Target, the bacterial flagellar secretion chaperone FliS: MSQYNPYQTYTQVQVETSDQKKLILMVYDAAARFCREARSAMDRGDVNGKGYAIQRAYDAIAELRKSLNMEAGGEVASSLNKLYAFLGHQLTLANLNNDREVLDSVLTVLTDLRGTWAQAFEKEEAILR

Starting binder, a 77-residue helical minibinder: NISEEIKKVKEEFGKLINEFVEKLGESDSEKQKKILSLLAKAIKALIMLIAQGDSEEALKKGKKELEEIKKEYKEEQ

Here is the predicted structure of the unmutated complex.
Amino acid sequence: MSQYNPYQTYTQVQVETSDQKKLILMVYDAAARFCREARSAMDRGDVNGKGYAIQRAYDAIAELRKSLNMEAGGEVASSLNKLYAFLGHQLTLANLNNDREVLDSVLTVLTDLRGTWAQAFEKEEAILR
Amino acid sequence: NISEEIKKVKEEFGKLINEFVEKLGESDSEKQKKILSLLAKAIKALIMLIAQGDSEEALKKGKKELEEIKKEYKEEQ
């Protein structure tokens, strides 16, 4: 019987699941916050502020990517790895081209994934009850 | 059995996701928005399929979502 749950995608240690689930969601929230800061800087012509915020968003996505458990995460980890690579590339293009729409698309995906992980964590907890 | 059928659905999601990633690299910005939406939907569906555990309900929902995404993708072609 599979003991797999979506949390295994981001960790190799299952016994500390509650705090580590919170950390994953916090990194998503940070990435989204930096995208919004970059958008604000872009809208007011603050080139340095835009570049800094985009670098911080990029680093948050890289942290999510590095945290993937490719051996235990199966198709989800492989899919997320590809998506995160694409989002990081899009952040670079948004910065280079001052492209607000590309930045907004990254923000939307991050927000959607954050919500999905929150739901998945809730469903896993309900099963364990 | 149910677990083998769910594994096949997960594999189909993986193949679809790979195709969407390739299309993103080939597409202009308008098509990229549509393909990115489909990619996000596929990944979300796969996450939820895994989170629900191996059951007939999970299999039915996973297959339905897979077919809906495939249909939407064909309409964008």
């Amino acid at each position: 019987m599979s003991q797999y749950n979506p949390y295994q995608t981001y960790t190799q240690v299952q016994v500390e699941t509650s705090d580590q689930k919170k950390l994953i969601l916090m990194v998503y929230d940070a990435a989204a916050r930096f995208c919004r800061e970059a958008r604000s800087a872009m809208d007011r012509g603050d080139v340095n502020g835009k570049g800094y915020a985009i670098q911080r968003a990029y680093d948050a996505i890289a942290e999510l990517r590095k945290s993937l458990n490719m051996e235990a995460g199966g198709e989800v980890a492989s899919s997320l790895n590809k998506l995160y690579a694409f989002l990081g590339h899009q952040l670079t293009l948004a910065n280079l081209n001052n492209d607000r729409e590309v930045l907004d698309s990254v923000l939307t995906v991050l927000t959607d994934l954050r919500g999905t992980w929150a739901q998945a964590f809730e469903k896993e907890e309900a099963i364990l009850r | 059995n149910i677990s083998e059928e769910i594994k096949k659905v997960k594999e189909e999601f993986g193949k679809l996701i790979n195709e969407f990633v390739e299309k993103l690299g080939e597409s202009d910005s308008e098509k990229q928005k549509k393909i990115l939406s489909l990619l996000a939907k596929a990944i979300k569906a796969l996450i939820m399929l895994i989170a629900q555990g191996d059951s007939e309900e999970a299999l039915k929902k996973g297959k339905k979502e897979l077919e809906e995404i495939k249909k939407e993708y064909k309409e964008e072609q």

The site is a largely helical face of FliS, with a hydrophobic stretch formed by Val76, Leu80, Leu83, Phe86, Val109, Leu113 and Trp117. Charged residues, including Glu75, Lys82, Glu101, Asp112 and Lys123, border it. The binder's second helix supplies most contacts, with the first helix alongside.

All structures here are computed, and every verdict on binding comes from a prediction of the interface, not a measurement. Each trial alters the reference, the best design so far, and is compared with it.

## Trial 1: position 11

With Glu11Lys, the modelled interface holds steady, and the starting design remains the reference. Either side chain only grazes the target's Glu75, probably too lightly for the charge reversal to matter.

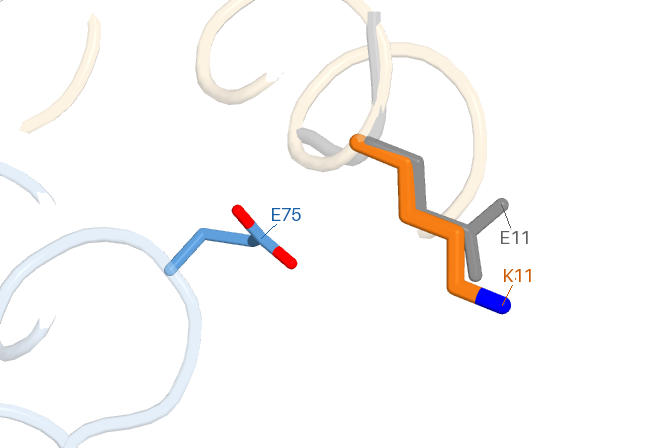
Glu11Lys beside target Glu75, with the old side chain gray, the new one orange and target residues blue. Each close-up shows one of several predicted models, with close polar atoms joined by dashes; the description keeps to bonds found in a majority of the models.

## Trial 2: positions 43 and 47

Ile43Ser and Ile47Phe make the modelled interface deteriorate sharply, leaving no reliable pose. In the reference, binder Ile43 rests on the target's Ser79, Leu80 and Leu83, and Ile47 on Val76, Thr116 and Trp117. Serine may leave a cavity and phenylalanine may crowd its neighbours, but their effects cannot be separated.

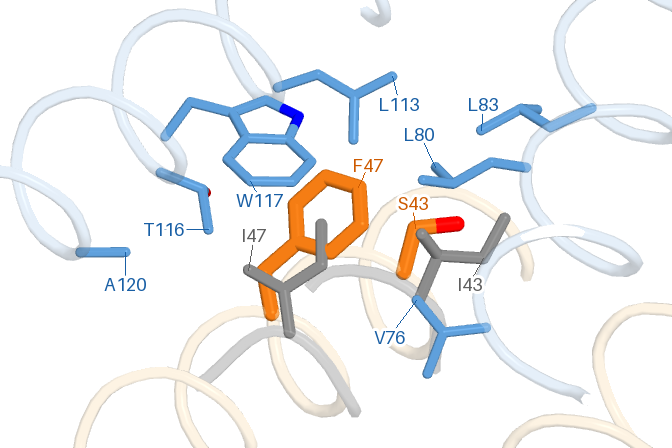
Ile43Ser and Ile47Phe near target Val76, Leu80, Leu83 and Trp117.

## Trial 3: positions 11, 39 and 51

Under Glu11His, Leu39Glu and Ala51Val, the modelled interface deteriorates severely, and the binder cannot be placed with confidence. Originally, Glu11 skims the target's Glu75, Leu39 meets Leu83 and Ala51 meets Ala120. Putting a carboxylate against a leucine is a plausible cause, since burying an unpaired charge is costly.

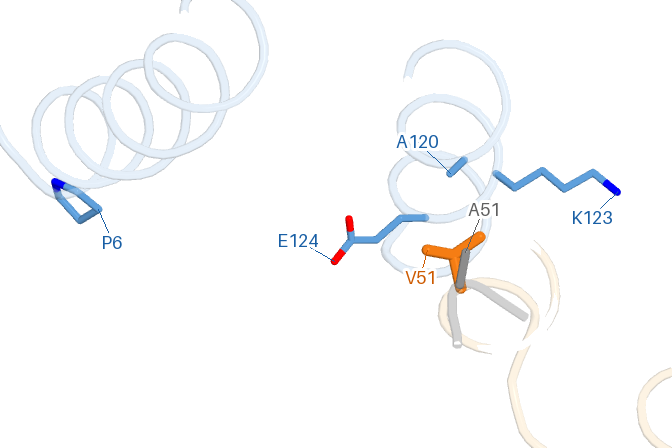
Ala51Val near target Pro6, Ala120 and Lys123.

## Trial 4: positions 24, 47 and 51

The modelled interface deteriorates with Leu24Val, Ile47Met and Ala51Trp, and the pose is uncertain. The original residues contact the target's Phe86, the Val76/Trp117 patch and Ala120, respectively. Tryptophan could be too bulky for position 51, though no new contacts are available to confirm this.

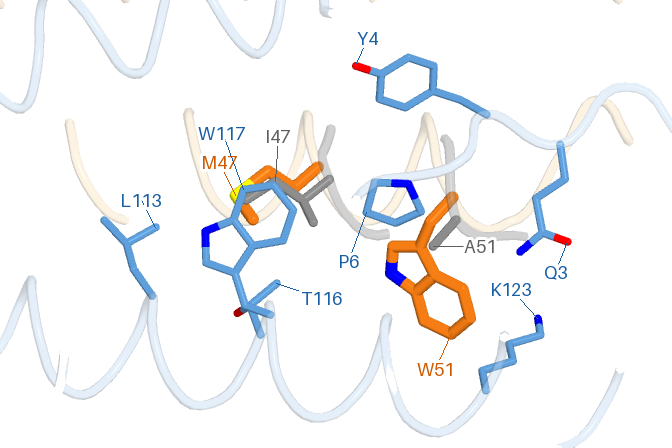
Ile47Met and Ala51Trp near target Tyr4, Pro6, Trp117 and Lys123.

## Trial 5: positions 40 and 52

Ala40Leu and Gln52Glu make the modelled interface improve greatly, and both enter the reference. Binder Ala40 has no consistent partner, whereas leucine reaches the target's Val109, Asp112 and Leu113, apparently filling an empty space. Glu52 keeps glutamine's contact with target Lys123 and offers a complementary charge. Either change may contribute, and the gain comes despite binder Leu39 slipping off Leu83.

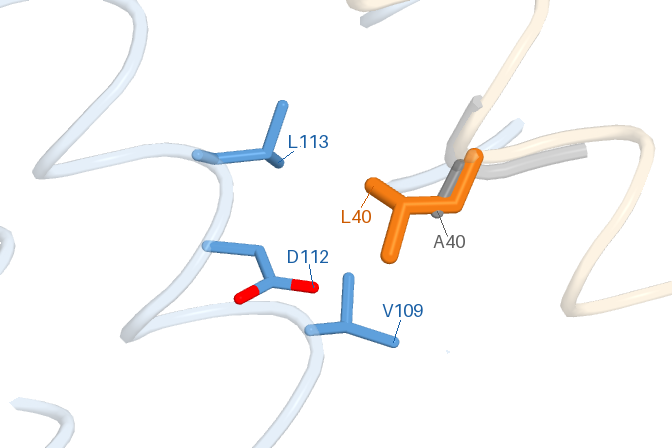
Ala40Leu with target Val109, Asp112 and Leu113.

## Trial 6: positions 18 and 26

After Asn18Ile and Glu26Lys, the modelled interface deteriorates markedly. Binder Asn18 hydrogen-bonds to the target's Lys82, while isoleucine can only lie against it. Position 26 has no lasting contact either way. The lost bond may matter, as may the added positive charge.

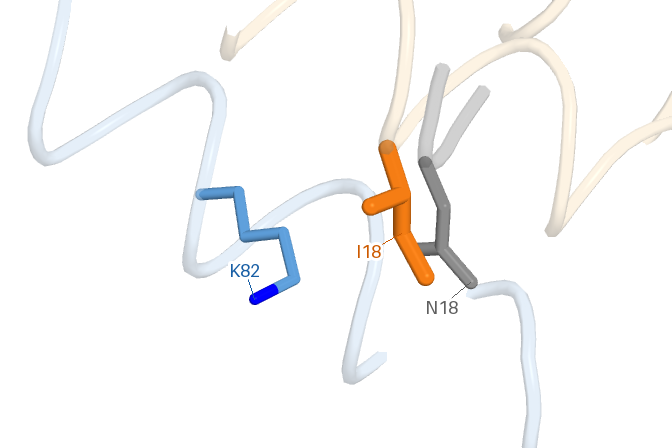
Asn18Ile beside target Lys82.

## Trial 7: position 50

Ile50Val improves the modelled interface and is carried forward. In the current reference, Ile50 touches the target's Tyr4 and Val76, and valine retains only Tyr4. The contacts do not explain the gain, although a smaller side chain might let the helix settle better.

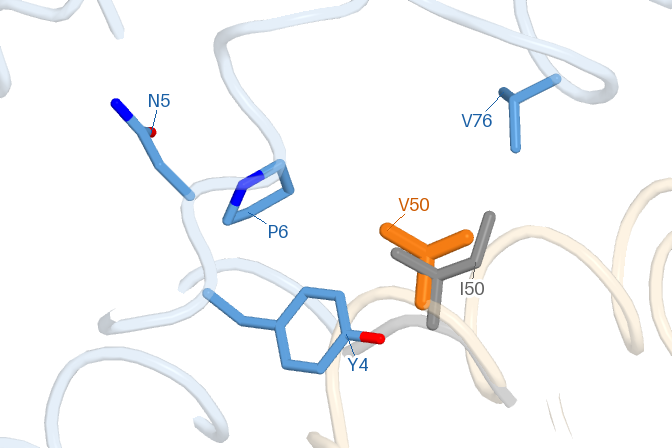
Ile50Val near target Tyr4 and Val76.

## Trial 8: positions 44, 48 and 50

Lys44His, Met48Gln and Val50Phe cause the modelled interface to deteriorate steeply. Histidine gives up a salt bridge to the target's Asp112 and hydrogen-bonds to Thr116. Glutamine trades methionine's broad packing over Thr116, Gln119 and Ala120 for hydrogen bonds to the Thr116 backbone and Lys123. Phenylalanine contacts Val76 instead of Tyr4.

Elsewhere, binder Glu52 gains a salt bridge to Lys123 and Ile43 leaves Ser79. The new polar bonds seem a poor exchange for what is lost.

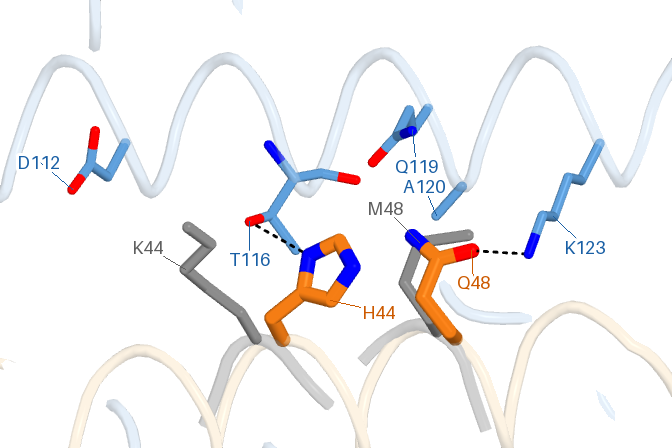
Lys44His and Met48Gln near target Asp112, Thr116, Gln119 and Lys123.

## Trial 9: positions 25, 39 and 51

With Gly25Ala, Leu39Val and Ala51Ile, the modelled interface improves, giving a new reference. Valine sits against the target's Leu83, which leucine was only brushing, and Ile51 extends from Ala120 to Lys123. Ala25, like glycine, finds no regular partner, but may stabilize its helix.

Binder Lys44 swaps its Asp112 salt bridge for a hydrogen bond to Gln119, and Ile47 shifts from Thr116 toward Val76. Asn18 now lies against Lys82 without its hydrogen bond, so that bond appears dispensable here.

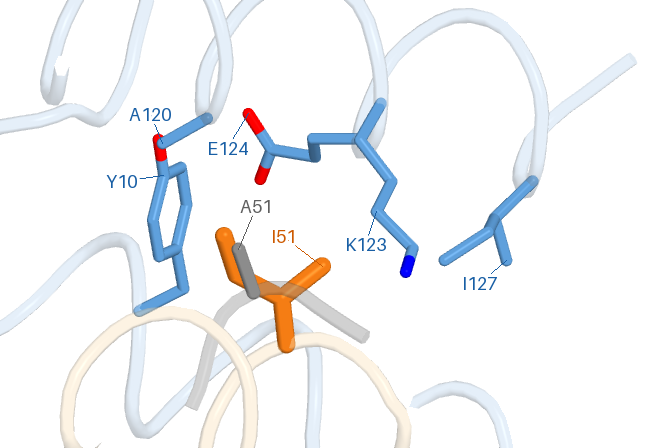
Ala51Ile near target Ala120, Lys123 and Ile127.

## Trial 10: positions 24, 32 and 43

The modelled interface improves with Leu24Ala, Gln32Met and Ile43Leu, and all three are kept. Ala24 still touches the target's Phe86, and Met32 joins it there, giving up glutamine's hydrogen bond to Gln90. Binder Val21 and Ala25 also gain contact with the ring, suggesting that the smaller residue 24 lets the first helix approach.

Leu43 keeps target Leu80 and exchanges Leu83 for Leu113, while Asn18 recovers its bond to Lys82. The credit belongs to the set.

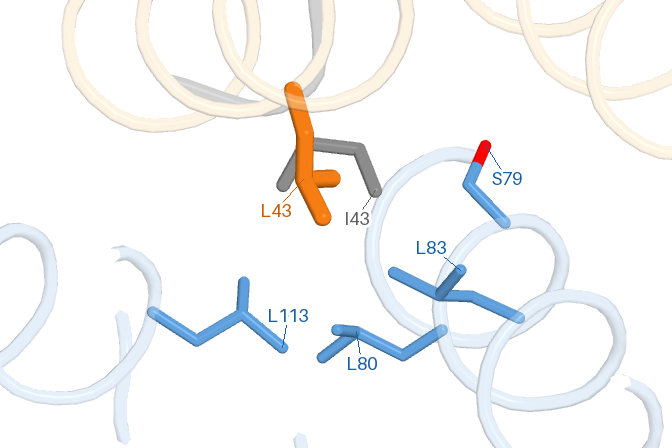
Ile43Leu among target Leu80, Leu83 and Leu113.

## Trial 11: position 21

Val21Ile leaves the modelled interface essentially unchanged and is not adopted. Isoleucine adds the target's Leu83 to valine's contacts with Lys82 and Phe86. Binder Val39 already covers Leu83, so the extra methyl group may be redundant.

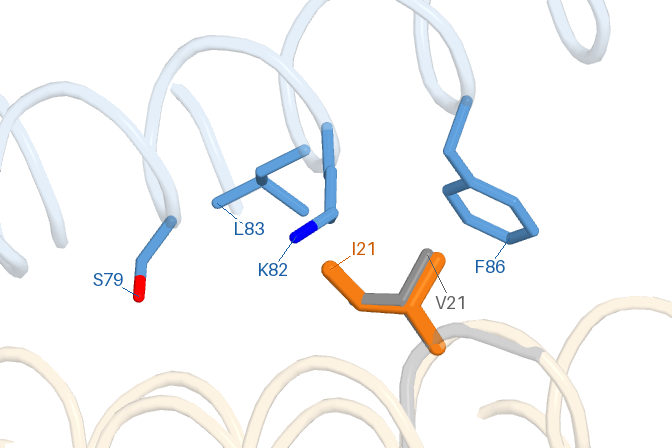
Val21Ile near target Lys82, Leu83 and Phe86.

## Trial 12: positions 11, 30 and 33

Glu11Lys, Glu30Lys and Lys33Met make little difference to the modelled interface, so the reference stands. Position 11 still just reaches the target's Glu75, and position 30 stays unengaged. Met33 replaces a faint contact with Glu101 by packing on Ser105 and Thr108, small polar residues that probably offer little hydrophobic reward.

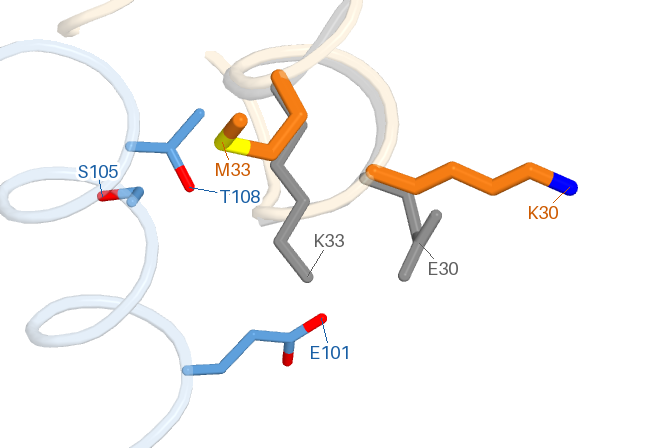
Glu30Lys and Lys33Met near target Glu101, Ser105 and Thr108.

## Trial 13: position 47

With Ile47Met alone, the modelled interface stays level, and isoleucine is retained. Methionine preserves the contacts with the target's Val76 and Trp117 and adds Thr116, while binder Met48 reaches Lys123. This tolerance points toward the other two changes in trial 4, although the reference then was different.

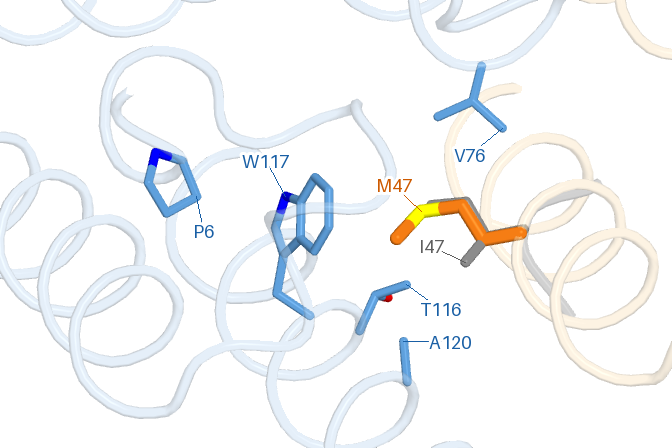
Ile47Met near target Val76, Thr116 and Trp117.

## Trial 14: positions 10, 18 and 40

Lys10Arg, Asn18Val and Leu40Lys make the modelled interface deteriorate heavily. Arg10 packs against the target's Tyr4 and Glu75, where lysine only skimmed Glu75, and binder Val50 also meets Tyr4. However, Val18 cannot hydrogen-bond to Lys82, and Lys40 loses Leu113 while forming a salt bridge with Asp112. That ion pair probably cannot repay the cost of a charge in a hydrophobic space.

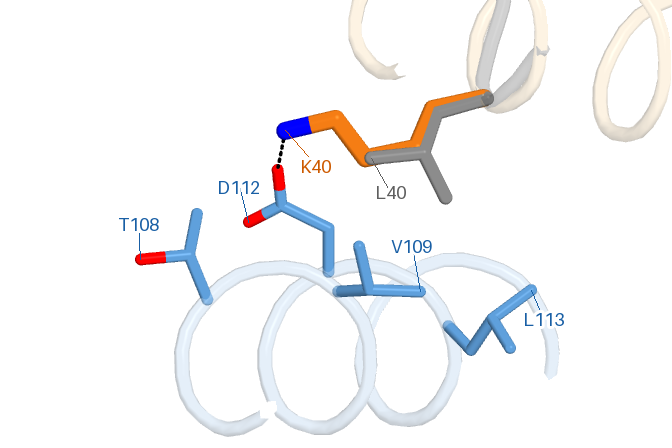
Leu40Lys near target Val109, Asp112 and Leu113.

## Trial 15: positions 40, 44 and 51

The modelled interface deteriorates strongly with Leu40Ile, Lys44Leu and Ile51Arg. Ile40 loses the target's Val109, and Leu44 touches Thr116 and Gln119 but cannot hydrogen-bond. Arg51 abandons Pro6, Ala120 and Lys123 for a salt bridge with Glu124.

Binder Leu43 also loses Leu113, and Glu52 parts from Lys123 as Met48 moves against it. Again, a new ion pair appears not to offset lost packing.

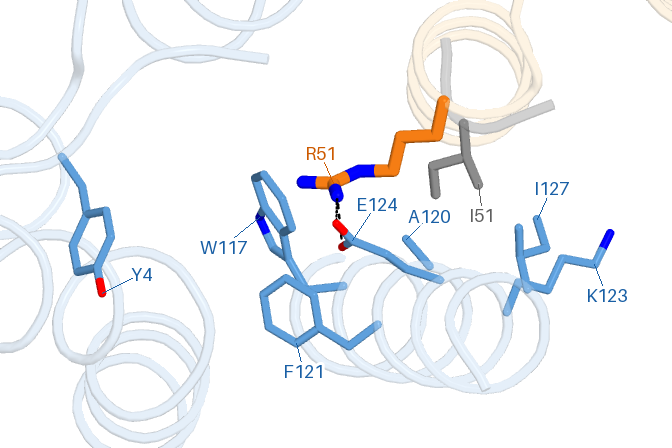
Ile51Arg near target Ala120, Lys123 and Glu124.

## Trial 16: positions 10, 43 and 46

With Lys10Arg, Leu43Val and Leu46Asn, the modelled interface deteriorates. Arg10 loses even the faint contact with the target's Glu75, Val43 scarcely reaches Leu80 and Leu113, and Asn46 keeps Val76 but drops Glu75. Binder Val21 picks up Leu83, but Asn18 loses its bond to Lys82 and Glu52 its packing on Lys123. Thinner hydrophobic coverage is a likely cause.

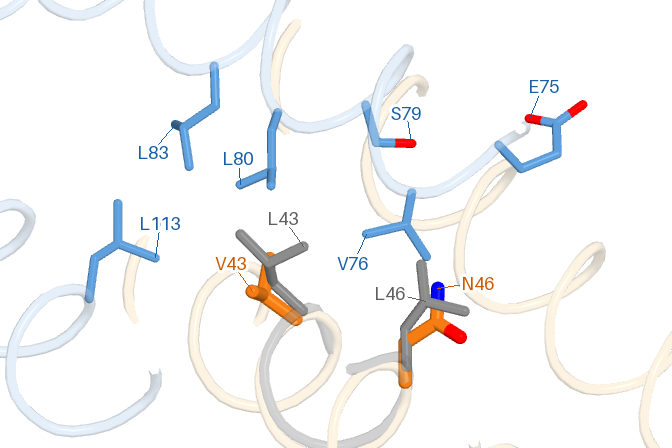
Leu43Val and Leu46Asn near target Glu75, Val76, Leu80 and Leu113.

## What the predictions favor

The best design comes from trial 10 and carries Leu24Ala, Gly25Ala, Gln32Met, Leu39Val, Ala40Leu, Ile43Leu, Ile50Val, Ala51Ile and Gln52Glu. Its modelled interface is confidently placed and much improved over the start.

Final binder: NISEEIKKVKEEFGKLINEFVEKAAESDSEKMKKILSLVLKALKALIMLVIEGDSEEALKKGKKELEEIKKEYKEEQ

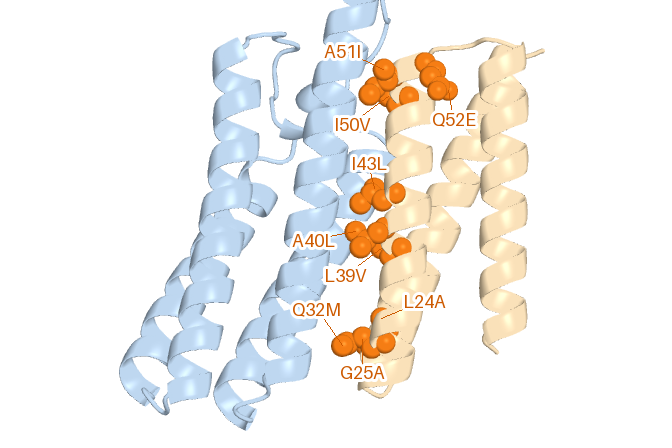
The final complex, with the target pale blue, the binder pale orange and side chains that differ from the start as orange spheres.

The predictions favor a continuous hydrophobic strip along the binder's second helix. Leu40 and Leu43 cover the target's Val109, Leu113 and Leu80, Val39 meets Leu83, and Leu46 and Ile47 cover Val76, with isoleucine or methionine at 47 reaching Trp117. Met48 and Ile51 continue the strip over Ala120, and valine is preferred to isoleucine at 50. Around target Phe86, the models favor small residues at binder positions 24 and 25, supported by Val21, Met32 and Leu36.

Polar partners suit the rim, where binder Asn18 and Glu22 meet Lys82, Lys44 meets Gln119, and Glu52 meets Lys123. Positions 11, 30 and 33 seem tolerant.

The changes to avoid are charges at 39, 40 or 51, short side chains at 43, polar replacements at 46 or 48, aromatic bulk at 47, 50 or 51, and branched hydrophobic residues at 18. Each was tried only alongside other changes, so these warnings are inferences.